The target is a tetratricopeptide repeat protein from Streptomyces.

Target sequence: VATDRARLLGPNHPNTLNSRHNHATWVGRAGDPATARNLPTNFATARDLFADLATDRARVLGPDHPDTLNSRHSHAYWVGRAGDPATARNLLTNLVPDRARVLGPDHEDTLRSRHNQALWAGKAGDTAAARDLFTDLVPDLTRVLGPDHGGTLSSRWQLEYWASRAEEEAHGASPRRTAFPTRRD

Starting minibinder sequence: MEELEEIIKELEDYPEVAKPLKQVKKALEKNPEDADELEEAVINLIEMLSEGDEELEEKLKKFLEAMRKLR

Here is the predicted structure of the unmutated complex.
């Protein structure tokens, strides 16, 4: 596929890079819970595709180009989905300041990176960091995007989840990841 | 839209789950262009669930599938 694009459009043509982005997104989404349960191979494949794309976009478009930053964001996301949340958190911790500088601290993409930073901190085991990051993020999302925007809704649910989990861990219970939704038995 | 509402009604005994889904449905009605973000929100909701409640997880997957049909 990449070789065929290179023959037709050139390996560094912007449309070739955009096609690689769309392909990598689709590969990762094919592993989602709604289509197939836990397809780590698809997640790892998407991770590797976005790592290559981020490198190539940085070389062709520059390290601060919004498309380069988008590839770094997607790479971090799929690193986490492939089972390495600590690395995903670290990648996003480095990316957030770059997005804030280039696009602004209130830009929707900057806020998305902050969301995933908080998510992967929690999944890496730092429940308090996740709670604190979402606590700071939710008011910003509400102000900028509104209370009904999907990112705002998701961040509020994540805050409730990680706050409840931190509370359960403080009480020494064996936490189920059901603090947000609970069974009725 | 009717399918979404039916799934929400099936979850009325679980208001902590039904409430987020009502928020998603309302947001989708107001701003259909936000569908990708709202689907991601539902995917995140599914992934937060415990592996111990397969019935709830299945209903949430049906909700996500119904959202995708509206596109």
């Amino acid at each position: 596929v990449a070789t065929d694009r290179a023959r037709l459009l050139g390996p560094n043509h912007p449309n070739t890079l955009n096609s690689r982005h769309n392909h990598a997104t689709w590969v990762g989404r094919a592993g989602d819970p709604a289509t197939a349960r836990n397809l780590p191979t698809n997640f790892a494949t998407a991770r590797d595709l976005f790592a290559d794309l981020a490198t190539d976009r940085a070389r062709v478009l520059g390290p601060d180009h919004p498309d380069t930053l988008n590839s770094r964001h997607s790479h971090a996301y799929w690193v986490g989905r492939a089972g390495d949340p600590a690395t995903a958190r670290n990648l996003l911790t480095n990316l957030v300041p770059d997005r804030a500088r280039v696009l602004g601290p209130d830009h929707e993409d900057t806020l998305r990176s902050r969301h995933n930073q908080a998510l992967w901190a929690g999944k890496a085991g730092d429940t308090a960091a996740a709670r604190d990051l979402f606590t700071d993020l939710v008011p910003d999302l509400t102000r900028v995007l509104g209370p009904d925007h999907g990112g705002t809704l998701s961040s509020r649910w994540q805050l409730e989840y990680w706050a409840s989990r931190a509370e359960e861990e403080a009480h020494g219970a064996s936490p189920r990841r059901t603090a947000f939704p609970t069974r009725r038995d | 839209m009717e399918e979404l509402e039916e799934i929400i009604k099936e979850l009325e005994d679980y208001p902590e789950v039904a409430k987020p889904l009502k928020q998603v449905k309302k947001a989708l009605e107001k701003n259909p262009e936000d569908a990708d973000e709202l689907e991601e929100a539902v995917i995140n909701l599914i992934e937060m669930l415990s592996e111990g409640d397969e019935e709830l997880e299945e209903k949430l997957k049906k909700f996500l599938e119904a959202m995708r049909k509206l596109r």

All structures here are computed, and every verdict on binding is a prediction from the modelled interface, not a measurement.

## Variant 1: positions 47 and 49

With E47->R + L49->E, the modelled interface deteriorates sharply relative to the starting design, our first template. Binder E47 forms a salt bridge with target R81, while L49 only grazes target P181. The variant has no reliable docking arrangement. Placing arginine opposite arginine plausibly hurts, but the charge added at 49 could also contribute.

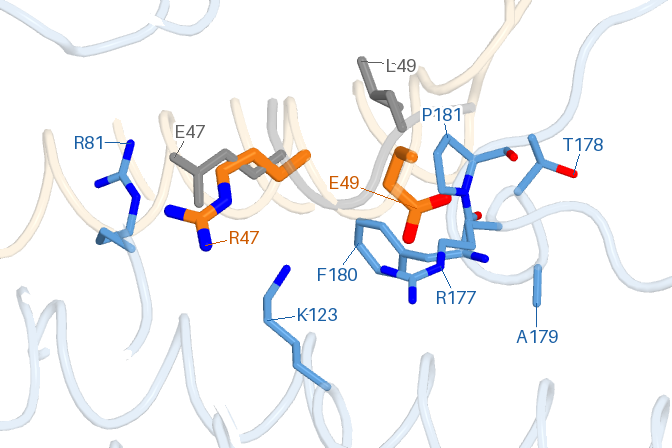
E47->R + L49->E overlaid on the template's pose near target R81 and P181, with old side chains gray, new ones orange and target residues blue. Only one of the repeated predictions is pictured each time, with dashes for its possible hydrogen bonds; a bond that most other predictions lack is treated as absent in the text.

## Variant 2: positions 38 and 49

L38->Y + L49->W underperforms in silico. In the template, binder L38 rests against target G150 and L49 lies at the interface's edge. The aromatic rings may be too bulky, although the model cannot place this variant confidently enough to show why it suffers.

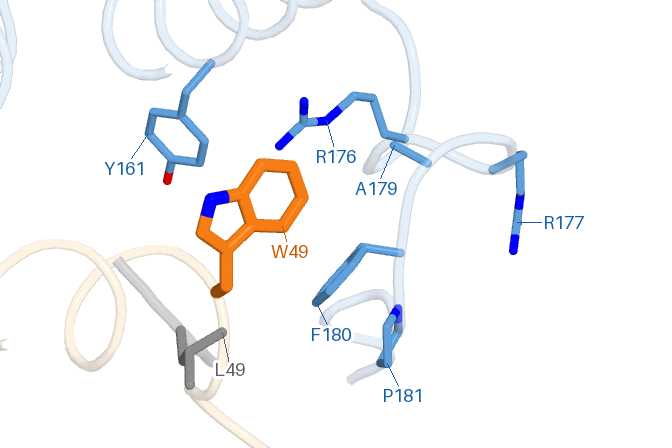
L49->W near target Y161, F180 and P181.

## Variant 3: position 44

N44->H performs about as well as the template. The asparagine, on binder helix 3, only brushes target H115, S154 and Q158. Histidine hydrogen-bonds to H115 and S154 and packs against H115, yet brings no net gain, so the substitution is not kept.

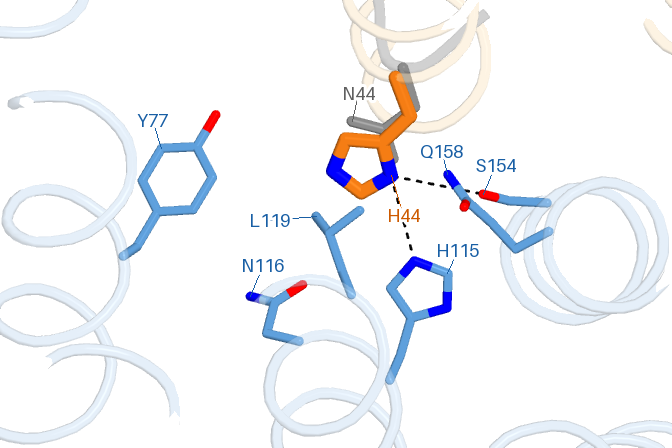
N44->H among target H115, S154 and Q158.

## Variant 4: position 37

E37->W outperforms the template in silico and takes its place. The glutamate on binder helix 3 pairs with target R112 but also sits near the like-charged E108. Tryptophan gives up the salt bridge and packs against target E108, R112, H115, H149 and G151. The binder shifts, bringing its E40 against target Y77 and its Y14 away from target R183. Broader packing and relief of repulsion probably both help.

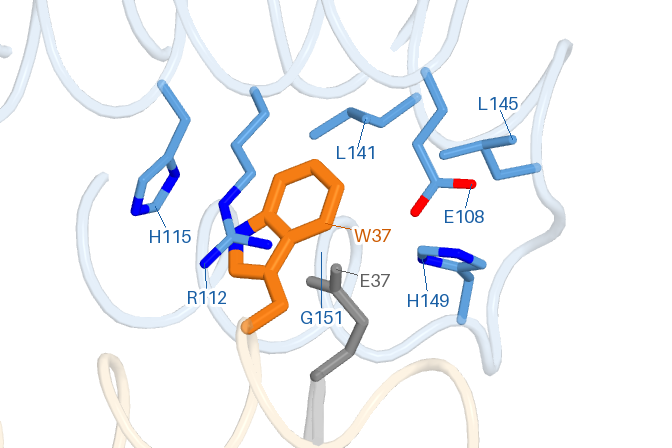
E37->W beside target E108, R112, H115 and H149.

## Variant 5: position 44

N44->Q leaves the modelled interface about level. Binder N44 now touches target L119; the longer glutamine keeps that contact and hydrogen-bonds to target K123. The pose moves, however, and binder E40 trades its salt bridge to target R112 for a hydrogen bond to Y77, while binder L45 leaves target W157. Gains and losses seem to cancel, and asparagine stays.

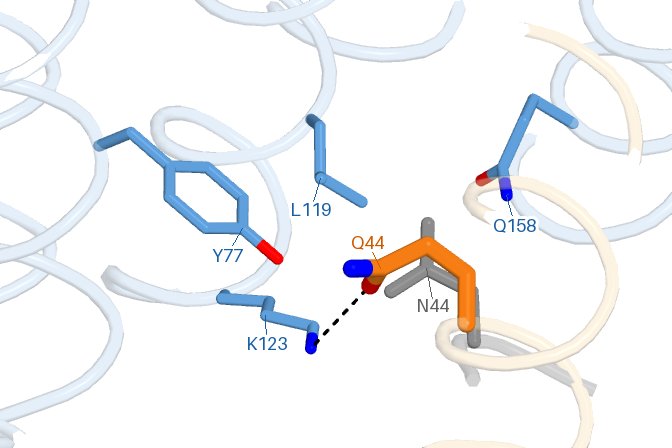
N44->Q near target L119 and K123.

## Variant 6: positions 34 and 43

D34->L + I43->K underperforms badly in silico, with no dependable pose. Binder loop residue D34 hydrogen-bonds to target H149 and the G150 backbone, which a leucine side chain cannot do. Binder I43 lies loosely near target R81, where lysine might be repelled. Either could be responsible.

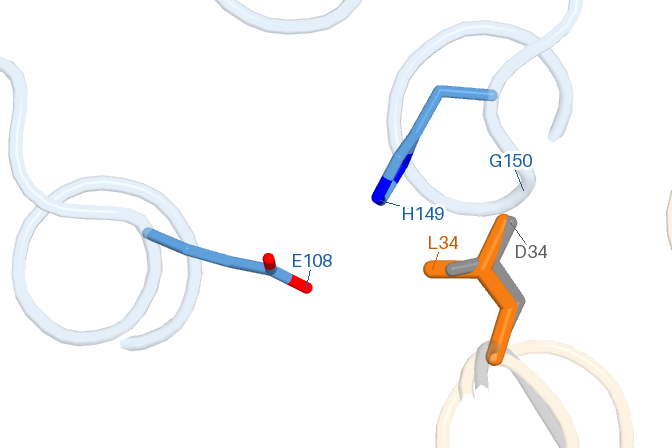
D34->L overlaid on the template's pose beside target E108, H149 and G150.

## Variant 7: positions 36 and 48

The modelled interface deteriorates with D36->F + M48->I. Binder D36 loses its salt bridge to target R29, and the phenylalanine merely skims target R112. Isoleucine at 48 retains target Y161 but misses Q158. Binder E39 picks up R29, but binder Q23 and L45 lose packing, so the damage appears spread out.

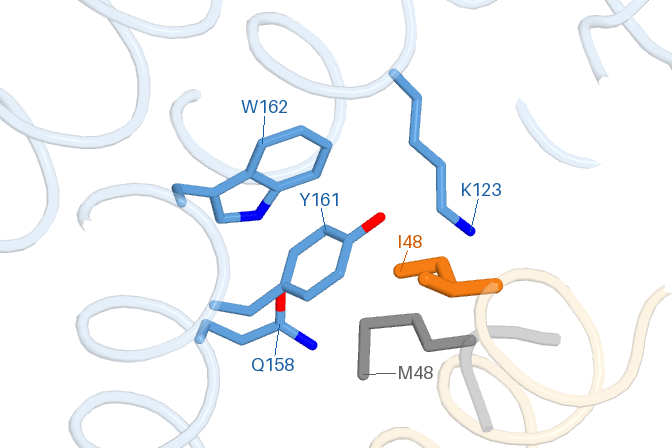
M48->I near target Q158 and Y161.

## Variant 8: position 45

L45->M improves the modelled interface and joins W37 in the template. Both side chains pack from binder helix 3 onto target W157, while neighbouring binder M48 gains target K123 and W162. Flexible, unbranched methionine may let the helix settle more comfortably against the indole ring.

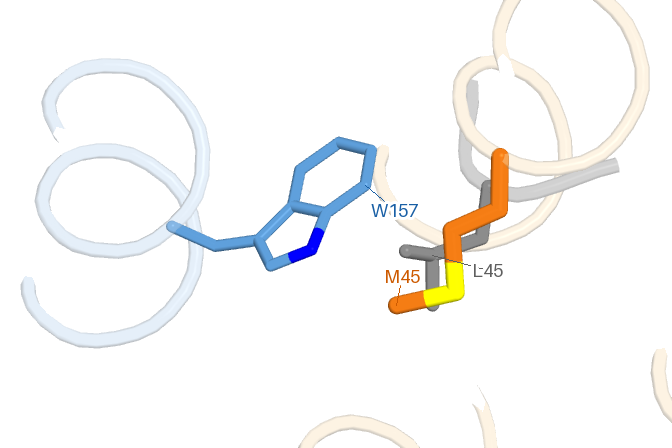
L45->M against target W157.

## Variant 9: position 20

P20->A makes little difference in silico and is not adopted. Alanine on binder helix 2 touches target W157 just as proline does, and binder M45 adds target F180. Either compact side chain apparently serves.

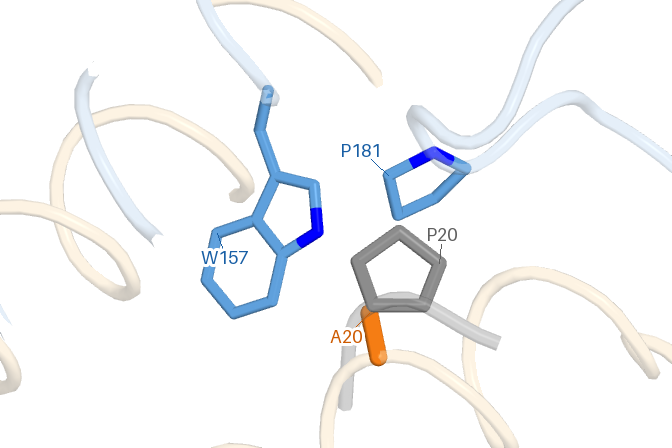
P20->A near target W157 and P181.

## Variant 10: positions 44 and 49

N44->H + L49->M underperforms the template in silico. Histidine abandons target L119 and the hydrogen bond N44 now makes to K123, moving to Q158 and F180. Methionine at 49 keeps target Y161 but exchanges W157 for F180, and binder M48 loses target Q158 and W162. Histidine was neutral on an earlier template, but that does not settle which substitution costs here.

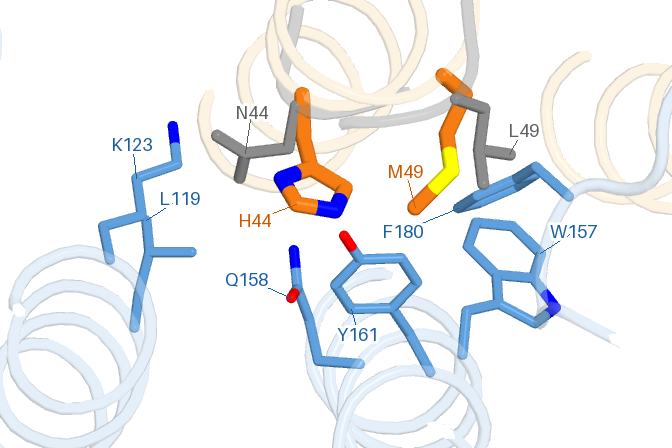
N44->H + L49->M near target K123, W157, Y161 and F180.

## Variant 11: positions 27 and 48

A27->T + M48->G roughly matches the template, which is retained. Threonine on binder helix 2 packs onto target L153, while glycine surrenders methionine's contacts with target K123, W157, Q158, Y161 and W162. The pose shifts, and binder R68 finds the backbone of target R29. Compensation is possible, but the contacts do not really explain why losing so much packing is tolerated.

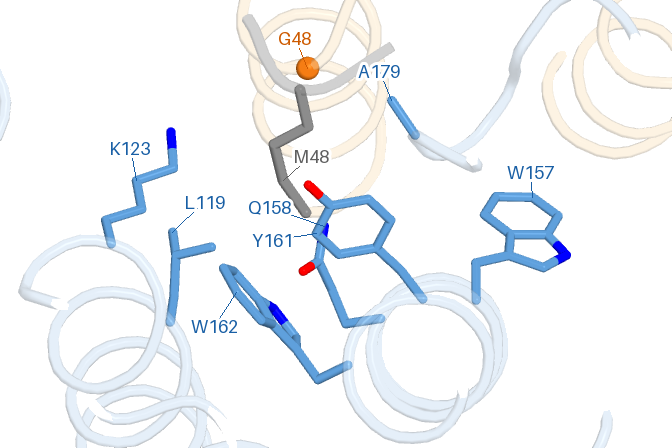
M48->G near target W157, Y161, W162 and A179.

## Variant 12: position 38

With L38->Y alone, the modelled interface deteriorates. Tyrosine still packs on target G150 and adds a hydrogen bond to its backbone. However, binder D34 loses its packing on G150, and binder N44 its bond to target K123. The ring probably crowds a spot that suits leucine.

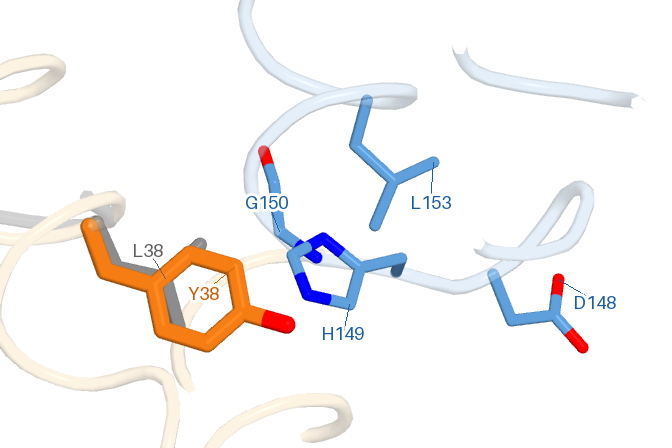
L38->Y beside target H149, G150 and L153.

## Variant 13: positions 23 and 41

Q23->W + A41->S underperforms in silico. Binder Q23 packs against target L153, which tryptophan hardly reaches despite its size. Serine at 41 gains a hydrogen bond to target S154, but binder W37 loses one to target E108. The new bond evidently does not offset the pair's costs.

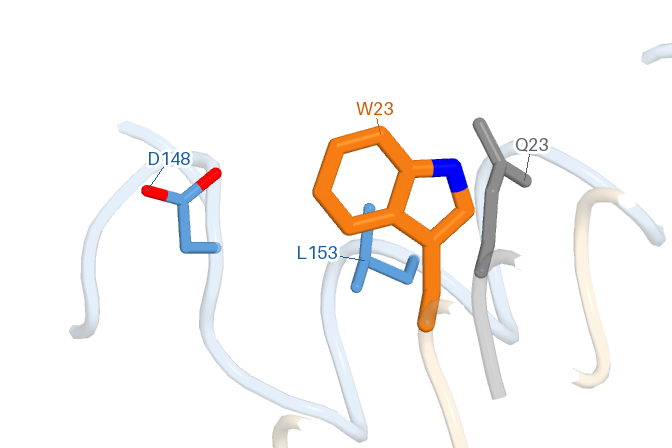
Q23->W near target D148 and L153.

## Variant 14: positions 34 and 41

D34->S + A41->M outperforms the template in silico, and both substitutions are carried forward. Serine preserves the binder loop's packing on target H149 and its hydrogen bond to the G150 backbone, while removing a negative charge. Where alanine scarcely reaches target S154, methionine packs against L153, S154 and W157. Filling that space is an attractive explanation, though neither substitution is tested alone.

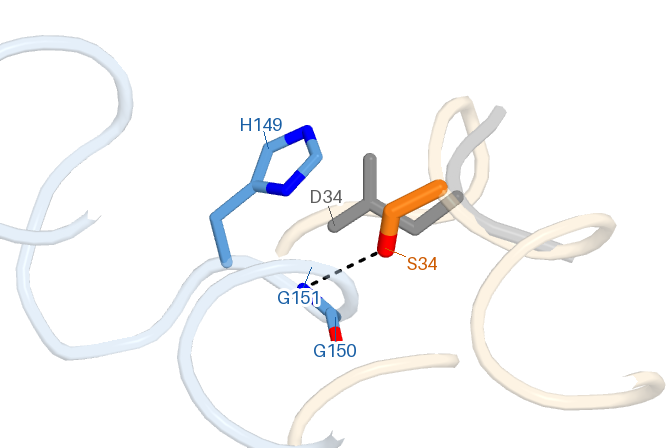
D34->S beside target H149, G150 and G151.

## Variant 15: position 45

The modelled interface deteriorates severely with M45->P. Position 45 leaves target W157 for H115 and Q158 as the binder shifts. Binder P20 also loses W157, and binder K30 loses its salt bridge to target D148. Proline lacks a backbone amide hydrogen and likely distorts helix 3, which supplies much of the binding face.

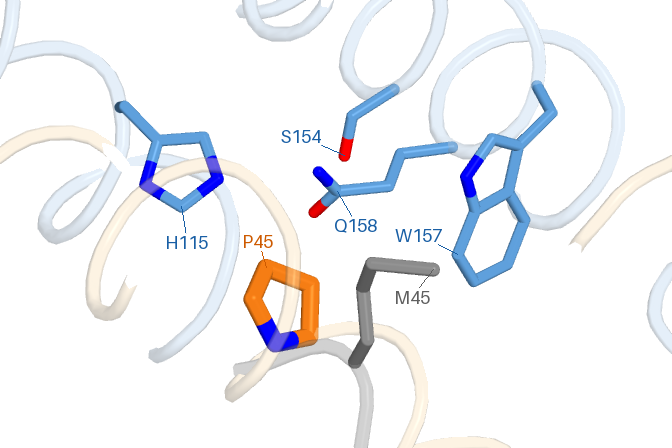
M45->P near target H115, W157 and Q158, with the old binder overlaid on the new pose.

## Variant 16: position 37

W37->G underperforms in silico. Tryptophan hydrogen-bonds to target E108 and packs against R112, H115, L141, G150 and G151; glycine makes no lasting contact. Binder S34 also lets go of target H149 and G150. Since glycine, too, avoids repelling E108, the ring itself seems valuable, though glycine may also loosen the helix.

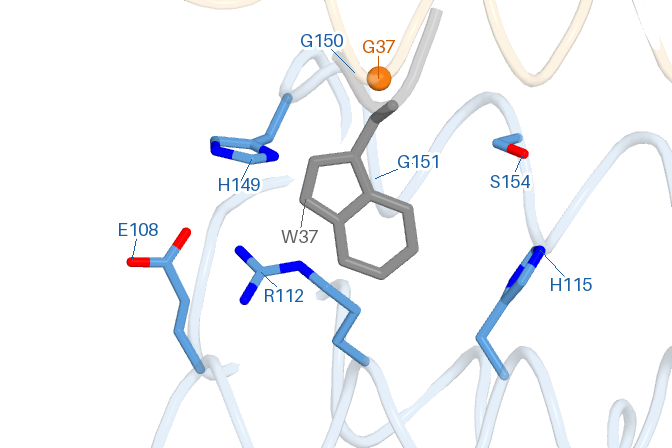
W37->G near target E108, R112, H115 and G151.

## Variant 17: position 71

R71->E has no appreciable effect in silico and is left out. At the binder's C-terminus, it turns a like-charge encounter with target R29 into a salt bridge. An exposed, mobile end probably gains little from such pairing.

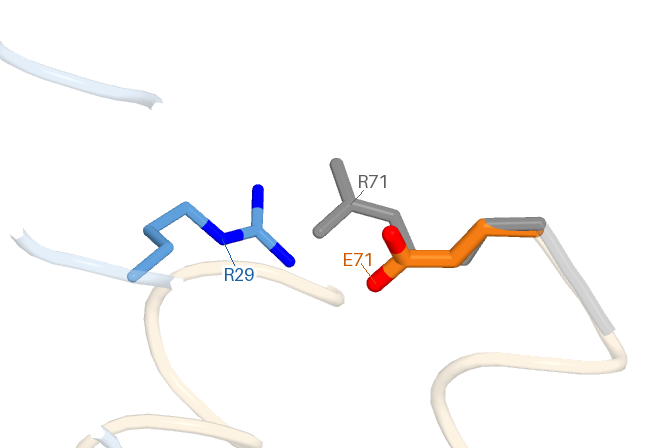
R71->E beside target R29.

## Variant 18: position 41

M41->Y comes out about even with the template. Tyrosine covers the same target residues, L153, S154 and W157. Elsewhere, binder W37 regains target H149 while binder L49 loses target Y161, among other exchanges. The site seems to accept either large side chain, and methionine stays.

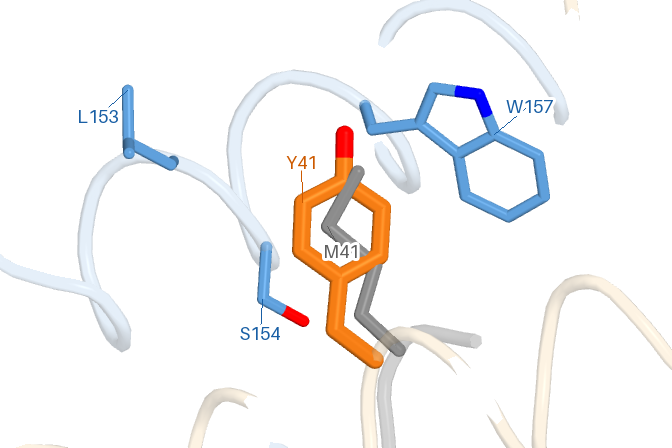
M41->Y against target L153, S154 and W157.

## What this target wants

The best design is variant 14, carrying D34->S + E37->W + A41->M + L45->M. It far outperforms the starting design in silico, with a confidently predicted interface.

Final sequence: MEELEEIIKELEDYPEVAKPLKQVKKALEKNPESADWLEEMVINMIEMLSEGDEELEEKLKKFLEAMRKLR

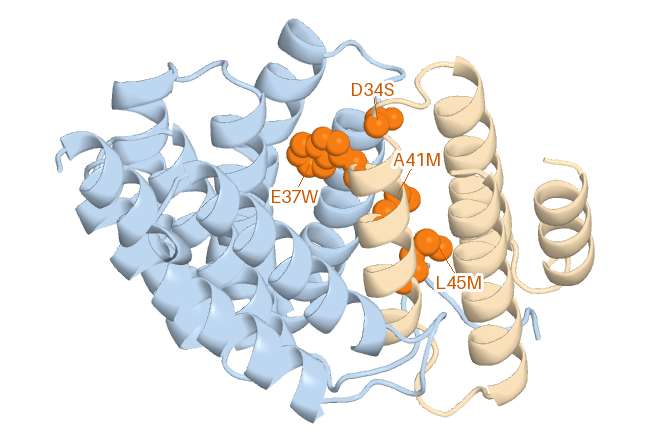
The final complex, with the target pale blue, the binder pale orange and side chains that differ from the start as orange spheres.

The predictions favor an intact binder helix 3 presenting large, mostly nonpolar side chains. That means tryptophan at 37 against target R112, H115 and G151, methionine or tyrosine at 41 against target L153 and W157, and methionine at 45 on W157. Binder L49 and M48 extend this face to target Y161, although M48 may be dispensable.

Around that core, the favored design has a small hydrogen-bonding residue at 34 and leucine at 38, both beside target G150. Binder K30, E39 and E47 complement target D148, R29 and R81, respectively, while positions 20, 44 and 71 tolerate some change.

The models disfavor proline at 45, glycine at 37 and tyrosine at 38. Positive charges facing target R81 are also suspect, though tested only in paired substitutions. An extra hydrogen bond or salt bridge alone does not reliably improve predicted binding; gains come with closer packing along helix 3.